The starting design was a 114-residue nanobody that had no well-defined modelled position on its target, the chi subunit of DNA polymerase III from Litorivivens. All structures and binding effects described here were predicted by computation, and none was measured.

Target sequence: MTQVDFYILQSAQPQDALLYGCRLAEKAHKRGMSIYLHCADEAQGRMVDDLLWSFSPQSFVPHALKSAGTDDSMVIAWDKEAPQGGDLFINFAPEIPDFFSRFARLGEIVCQANDWLAPSRDRYRFYKDRGYPLNTHKIA

Starting nanobody: QVQLVESGGGLVQAEGSLRLSCLVSGDISNILSSGWYRQAPGKQREFVARISDDDKTRYADSVRGRFTISKDNSKKTLYLQMGSLQPEDTAVYYCRLLADEAYWGQGTQVTVSS

Residues were numbered sequentially along each chain, without an antibody scheme. Each new design was made from, and compared with, the best so far, called the working design.

The first design put arginine in place of Leu98 in the binder's CDR3, where no contacts could yet be assigned. The mutation was predicted to weaken binding and was dropped. The nanobody still lacked a reliable placement, so no contact explained the loss.

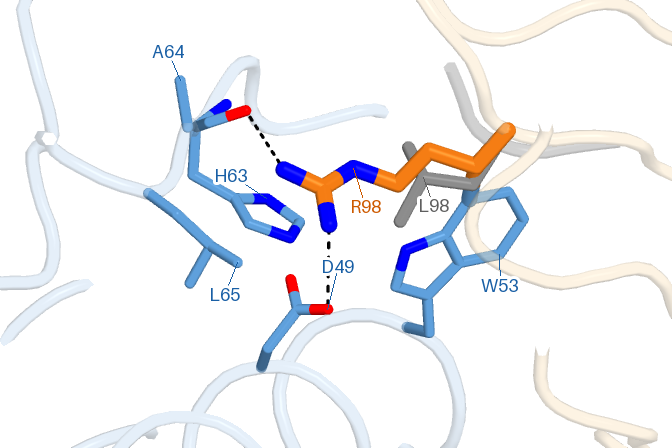
Arginine (orange) in place of Leu98 (gray), with the old binder laid onto the new pose and target residues, including Asp49, Trp53 and His63, in blue. In every panel, a dashed line is a polar contact in that particular model; the discussion ignores those that don't recur across predictions.

Valine in place of the same Leu98 offered a shorter, β-branched hydrophobic side chain. This design was also less likely to bind, by the model, and was set aside. Its position remained uncertain, but hydrophobicity alone apparently could not replace leucine.

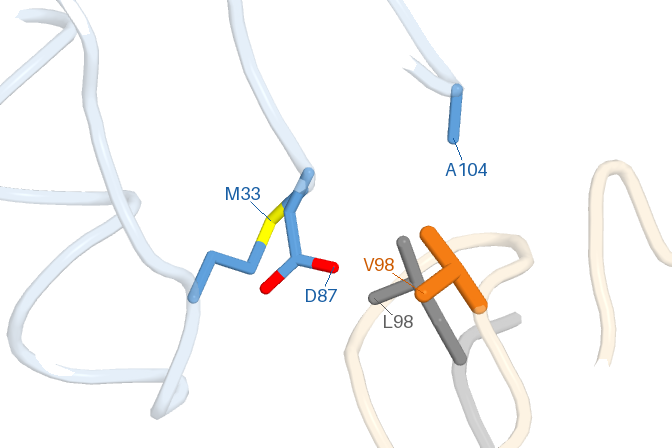
Valine in place of Leu98, with target Met33, Asp87 and Ala104.

Methionine in place of Asp54 removed a charge from a CDR2 site with no known partner. Predicted binding weakened, and aspartate stayed. Without a settled complex, the cause was unclear.

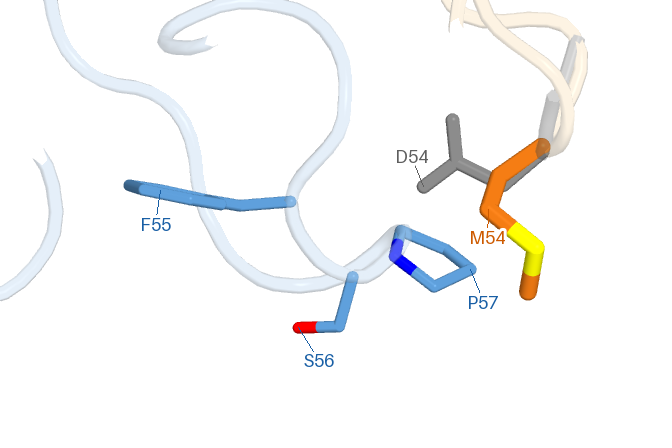
Methionine in place of Asp54, with the old binder laid onto the new pose beside target Phe55, Ser56 and Pro57.

Threonine in place of Ser33 added a methyl group in CDR1, likewise without assigned contacts. The mutation was predicted to strengthen binding and entered the working design. The nanobody now took a definite position, with Thr33 grazing the target's Ala104. So light a contact hardly explained the gain; threonine may have steadied the local backbone.

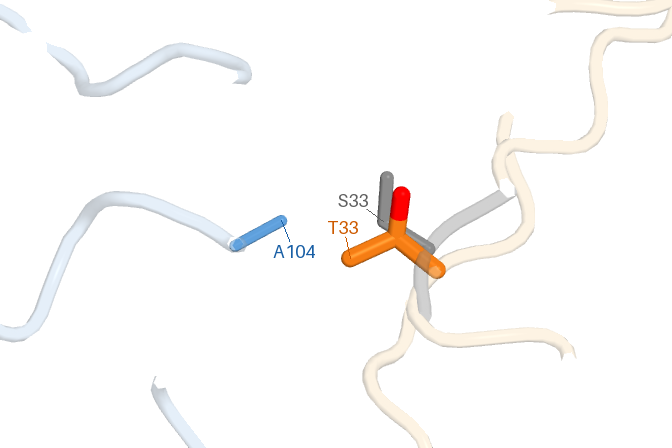
Threonine in place of Ser33, with target Ala104.

The next design put leucine in place of Arg50, glutamate in place of Asp54 and glutamine in place of Arg58, all in CDR2. Arg50 had formed a salt bridge with target Asp71, and both arginines had hydrogen-bonded to the backbone of target Gln84. Asp54 had rested against target Met1, and Arg58 against target Arg102. The design was far less likely to bind, by the model, and was discarded. It lost its defined position, perhaps through the loss of those polar links, although no single mutation could be blamed.

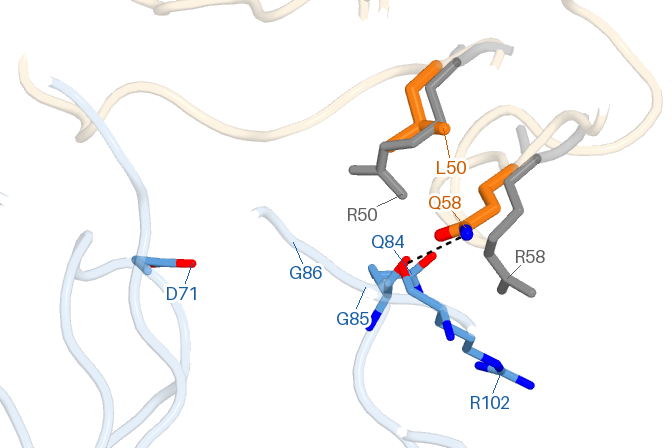
Glutamine in place of Arg58 and leucine in place of Arg50, with target Asp71, Gln84 and Arg102.

Tryptophan in place of Ser52 enlarged a CDR2 residue that had only brushed target Met1. Predicted binding strengthened, and the mutation was kept. Trp52 lay against the target's Met1, Thr2 and Ala104 and hydrogen-bonded to the backbones of Met1 and Ala104. Its broad ring probably bridged the target's N-terminus and the neighboring loop.

The surrounding interface shifted too. Binder Leu32 settled against target Gln3, Thr33 closed on target Ala104, and Arg50 moved a hydrogen bond from the backbone of target Gln84 to that of Gly86. Binder Phe47 lost its packing against target Gln84, and Asp53 its hydrogen bond to target Met1.

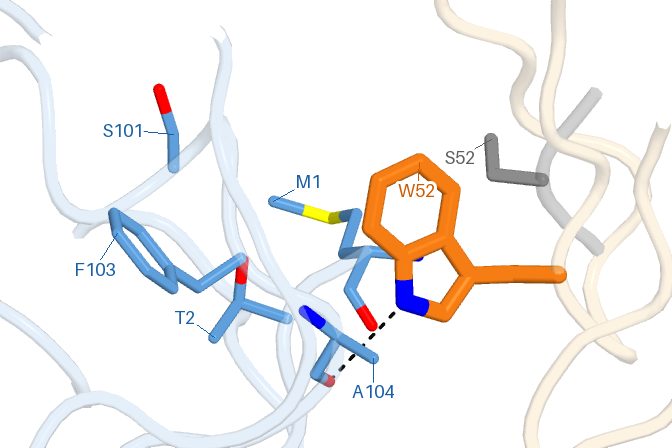
Tryptophan in place of Ser52, with target Met1, Thr2 and Ala104.

Serine in place of Thr33 and serine in place of Trp52 were then combined with arginine in place of Lys56. Thr33 and Trp52 had both contacted target Ala104, while Trp52 and Lys56 had shared target Met1. The combination was predicted to weaken binding greatly and was not retained. No dependable complex remained, plausibly because both earlier gains had been undone; the arginine's own effect could not be separated.

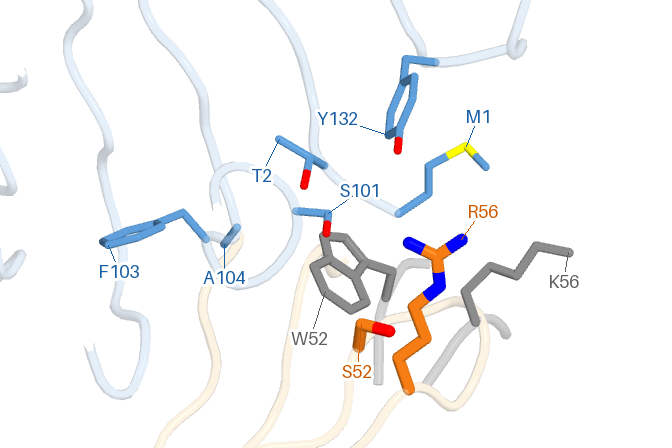
Serine in place of Trp52 and arginine in place of Lys56, with target Met1, Thr2, Ala104 and Tyr132.

Another design carried glutamine in place of Arg50, glutamate in place of Arg58 and histidine in place of Glu101. Arg50 had hydrogen-bonded to the target backbone at Gly86 and Arg102, Arg58 had engaged target Gln84 and Arg102, and Glu101 in CDR3 had leaned on target Arg31. By the model, binding became much less likely, and the working design stood. With no clear placement, the loss could not be traced to any one of the three charge changes.

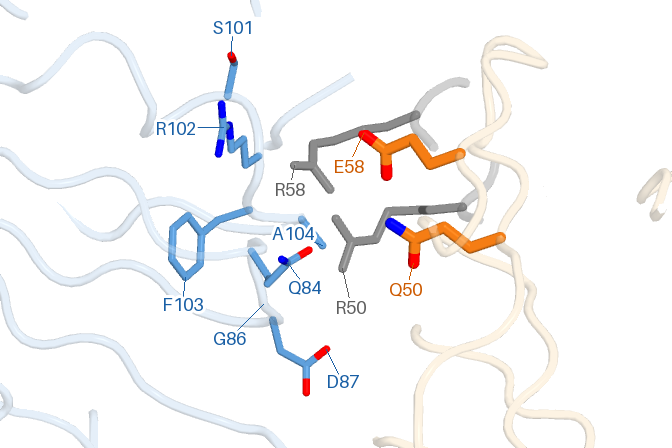
Glutamine in place of Arg50 and glutamate in place of Arg58, with target Gln84, Gly86 and Arg102.

Next came isoleucine in place of Leu32, leucine in place of Arg58 and valine in place of the binder's Ala102. Leu32 had touched target Gln3, Ala104 and Arg105. Arg58 had bonded to target Gln84 while lying near the like charge of target Arg102, and Ala102 had contacted target Arg31 and Gly32. Together the mutations were predicted to strengthen binding, and all were carried forward.

Ile32 retained target Ala104 and Arg105, and Leu58 packed against target Arg102, giving up the hydrogen bond. Val102 preserved a backbone-to-backbone hydrogen bond with target Arg31 and reached target Met33 as well as Gly32, while binder Glu101 eased away from Arg31. Relief of charge repulsion and added hydrophobic contact may both have helped, but neither was isolated.

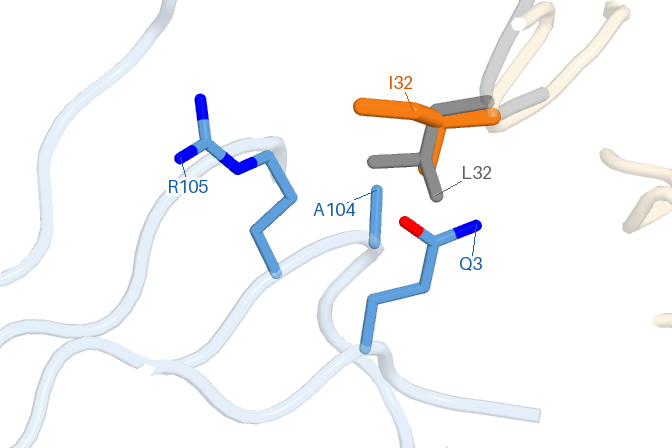
Isoleucine in place of Leu32, with target Gln3, Ala104 and Arg105.

Threonine in place of Ile32 was tried with isoleucine in place of Leu98 and phenylalanine in place of Glu101. Ile32 had covered target Ala104 and Arg105, Leu98 had lain against target Met33 and Asp87, and Glu101 had skimmed target Arg31. Predicted binding weakened sharply, and the design was dropped. Its contacts could not be resolved. A need for leucine's shape at position 98 would fit the earlier arginine and valine results, though the other two mutations could also have contributed.

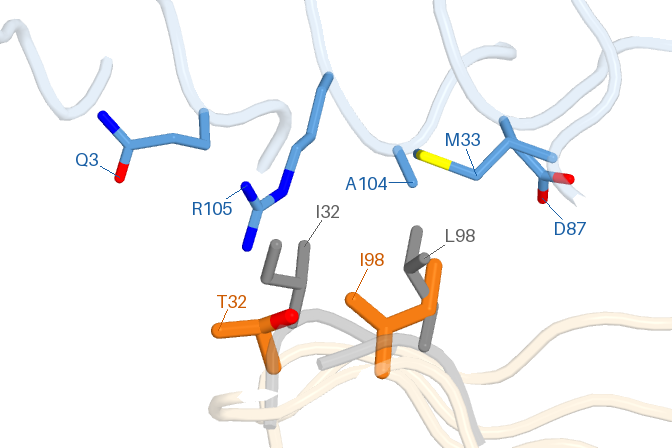
Isoleucine in place of Leu98 and threonine in place of Ile32, with target Met33, Asp87, Ala104 and Arg105.

Isoleucine in place of Leu58 was paired with threonine in place of Arg96. Leu58 had contacted target Arg102, while Arg96 in CDR3 had made a salt bridge with target Asp87 and a hydrogen bond to the backbone of target Gly32. The design was much less likely to bind, by the model, and was abandoned. It had no settled position. Threonine lacked the charge and reach to replace arginine, a plausible cause, although altered branching at position 58 could not be excluded.

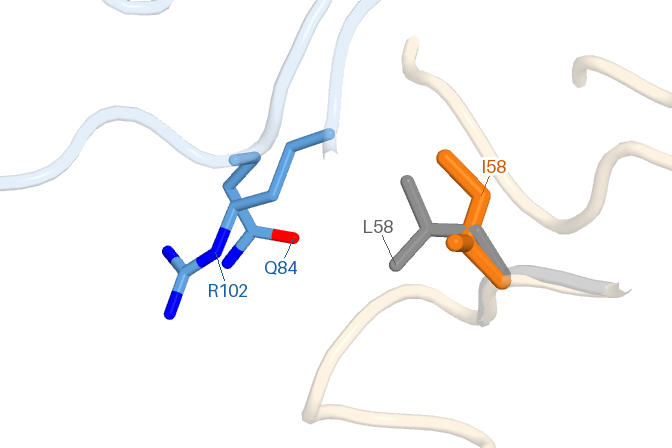
Isoleucine in place of Leu58, with the variant laid onto the earlier design's pose beside target Gln84 and Arg102.

Glycine in place of Arg50 removed the side chain that had bonded to the target backbone at Gly86 and Arg102. This mutation was predicted to weaken binding severely and was rejected. The placement became uncertain. Beyond losing those bonds, glycine may have left a cavity or loosened the strand leading to binder Trp52.

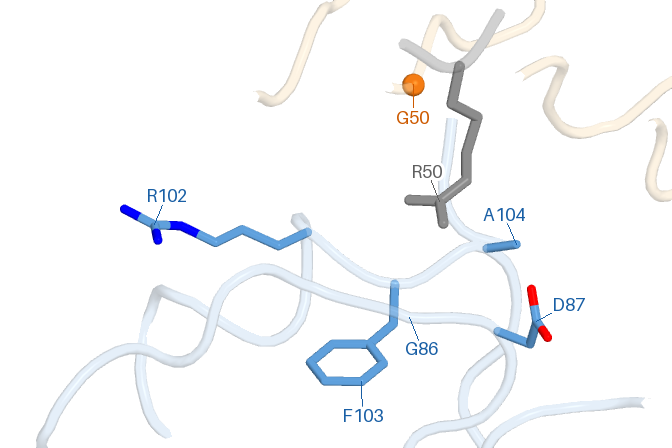
Glycine in place of Arg50, with target Gly86, Arg102 and Ala104.

Glutamine in place of Arg50 was then combined with serine in place of Asp53. Arg50 had held the same two backbone bonds, whereas Asp53 had no consistent partner. The design was more likely to bind, by the model, and became the working design. Gln50 only brushed target Arg102 and Ala104, and Ser53 just reached target Gln3, so the contacts did not explain the gain. The arginine's bonds were evidently dispensable here, suggesting that glycine had suffered from missing bulk or excess flexibility.

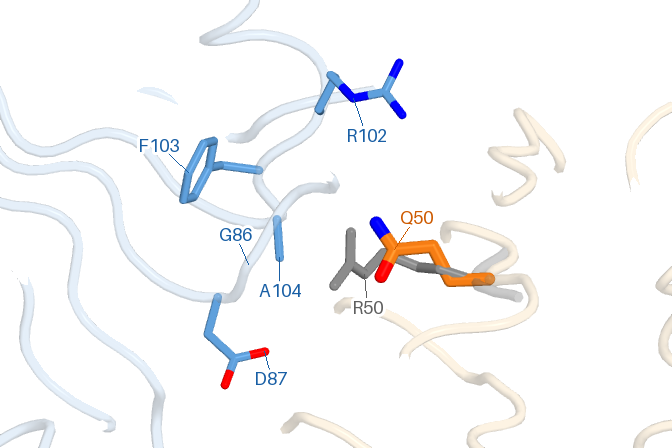
Glutamine in place of Arg50, with target Gly86, Arg102 and Ala104.

Methionine in place of Ala99 lengthened a CDR3 residue that had lightly touched target Met33. Predicted binding was essentially unchanged, and alanine stayed. Binder Glu101 regained its packing against target Arg31, but the methionine itself added no real contact, probably because it lay at the rim of the interface.

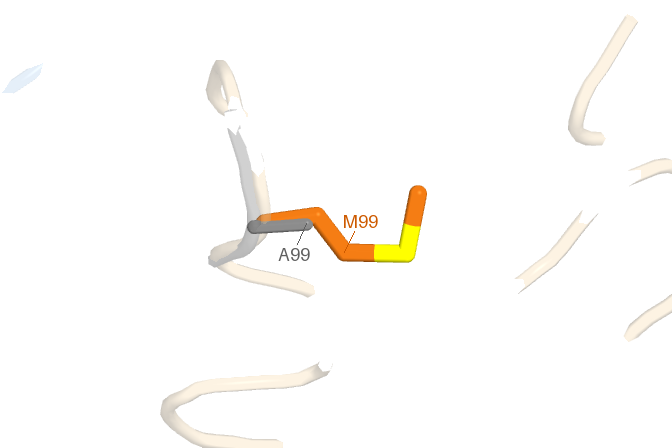
Methionine in place of Ala99, with no target residue close enough to be drawn.

Glycine in place of Asp55 altered a CDR2 residue with no lasting target contact. The design was about as likely to bind as before, by the model, and was not adopted. Glycine found no partner either, consistent with a position outside the interface.

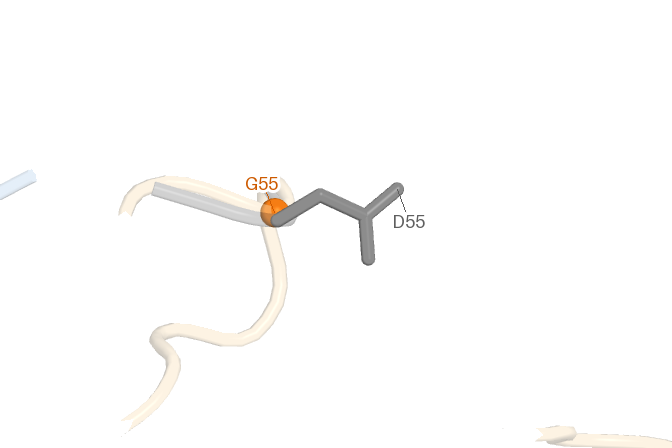
Glycine in place of Asp55, with no target residue near enough to be shown.

The best design overall thus carried Ile32, Thr33, Gln50, Trp52, Ser53, Leu58 and Val102. It had a well-defined predicted interface and was far more likely to bind than the starting nanobody, by the model.

Final nanobody: QVQLVESGGGLVQAEGSLRLSCLVSGDISNIITSGWYRQAPGKQREFVAQIWSDDKTLYADSVRGRFTISKDNSKKTLYLQMGSLQPEDTAVYYCRLLADEVYWGQGTQVTVSS

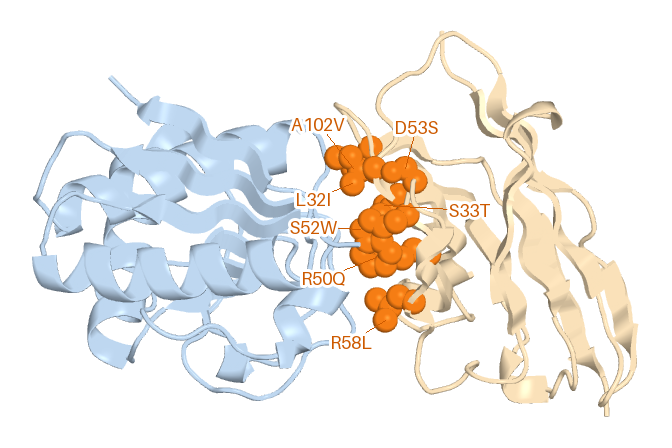
The whole final complex, with the target in pale blue, the binder in pale orange and side chains that differ from the start as orange spheres.

Against this target, the predictions favored hydrophobic packing on two patches, supported by a few polar links. On the first, a large aromatic residue at binder position 52 spanned target Met1 and Ala104, while binder Asp54 bonded to the Met1 backbone and Lys56 lay alongside. The β-branched Ile32 and Thr33 also met target Ala104, with Ile32 reaching Gln3 and Arg105 in the final complex, and the uncharged Leu58 faced target Arg102. On the second patch, binder Leu98 and Val102 shared target Met33, Val102 bonded backbone to backbone with target Arg31, and the positive Arg96 paired with target Asp87. Framework Gln44 added a contact with target Asp71.

The predictions disfavored glycine at binder position 50, where glutamine served alongside Ser53, as well as methionine at 54, arginine or valine at 98, and serine at 33 or 52. Less certainly, because other mutations came with them, they argued against removing Arg96 or placing glutamine or glutamate at 58. The mutations tried at the peripheral positions 55 and 99 offered no predicted benefit.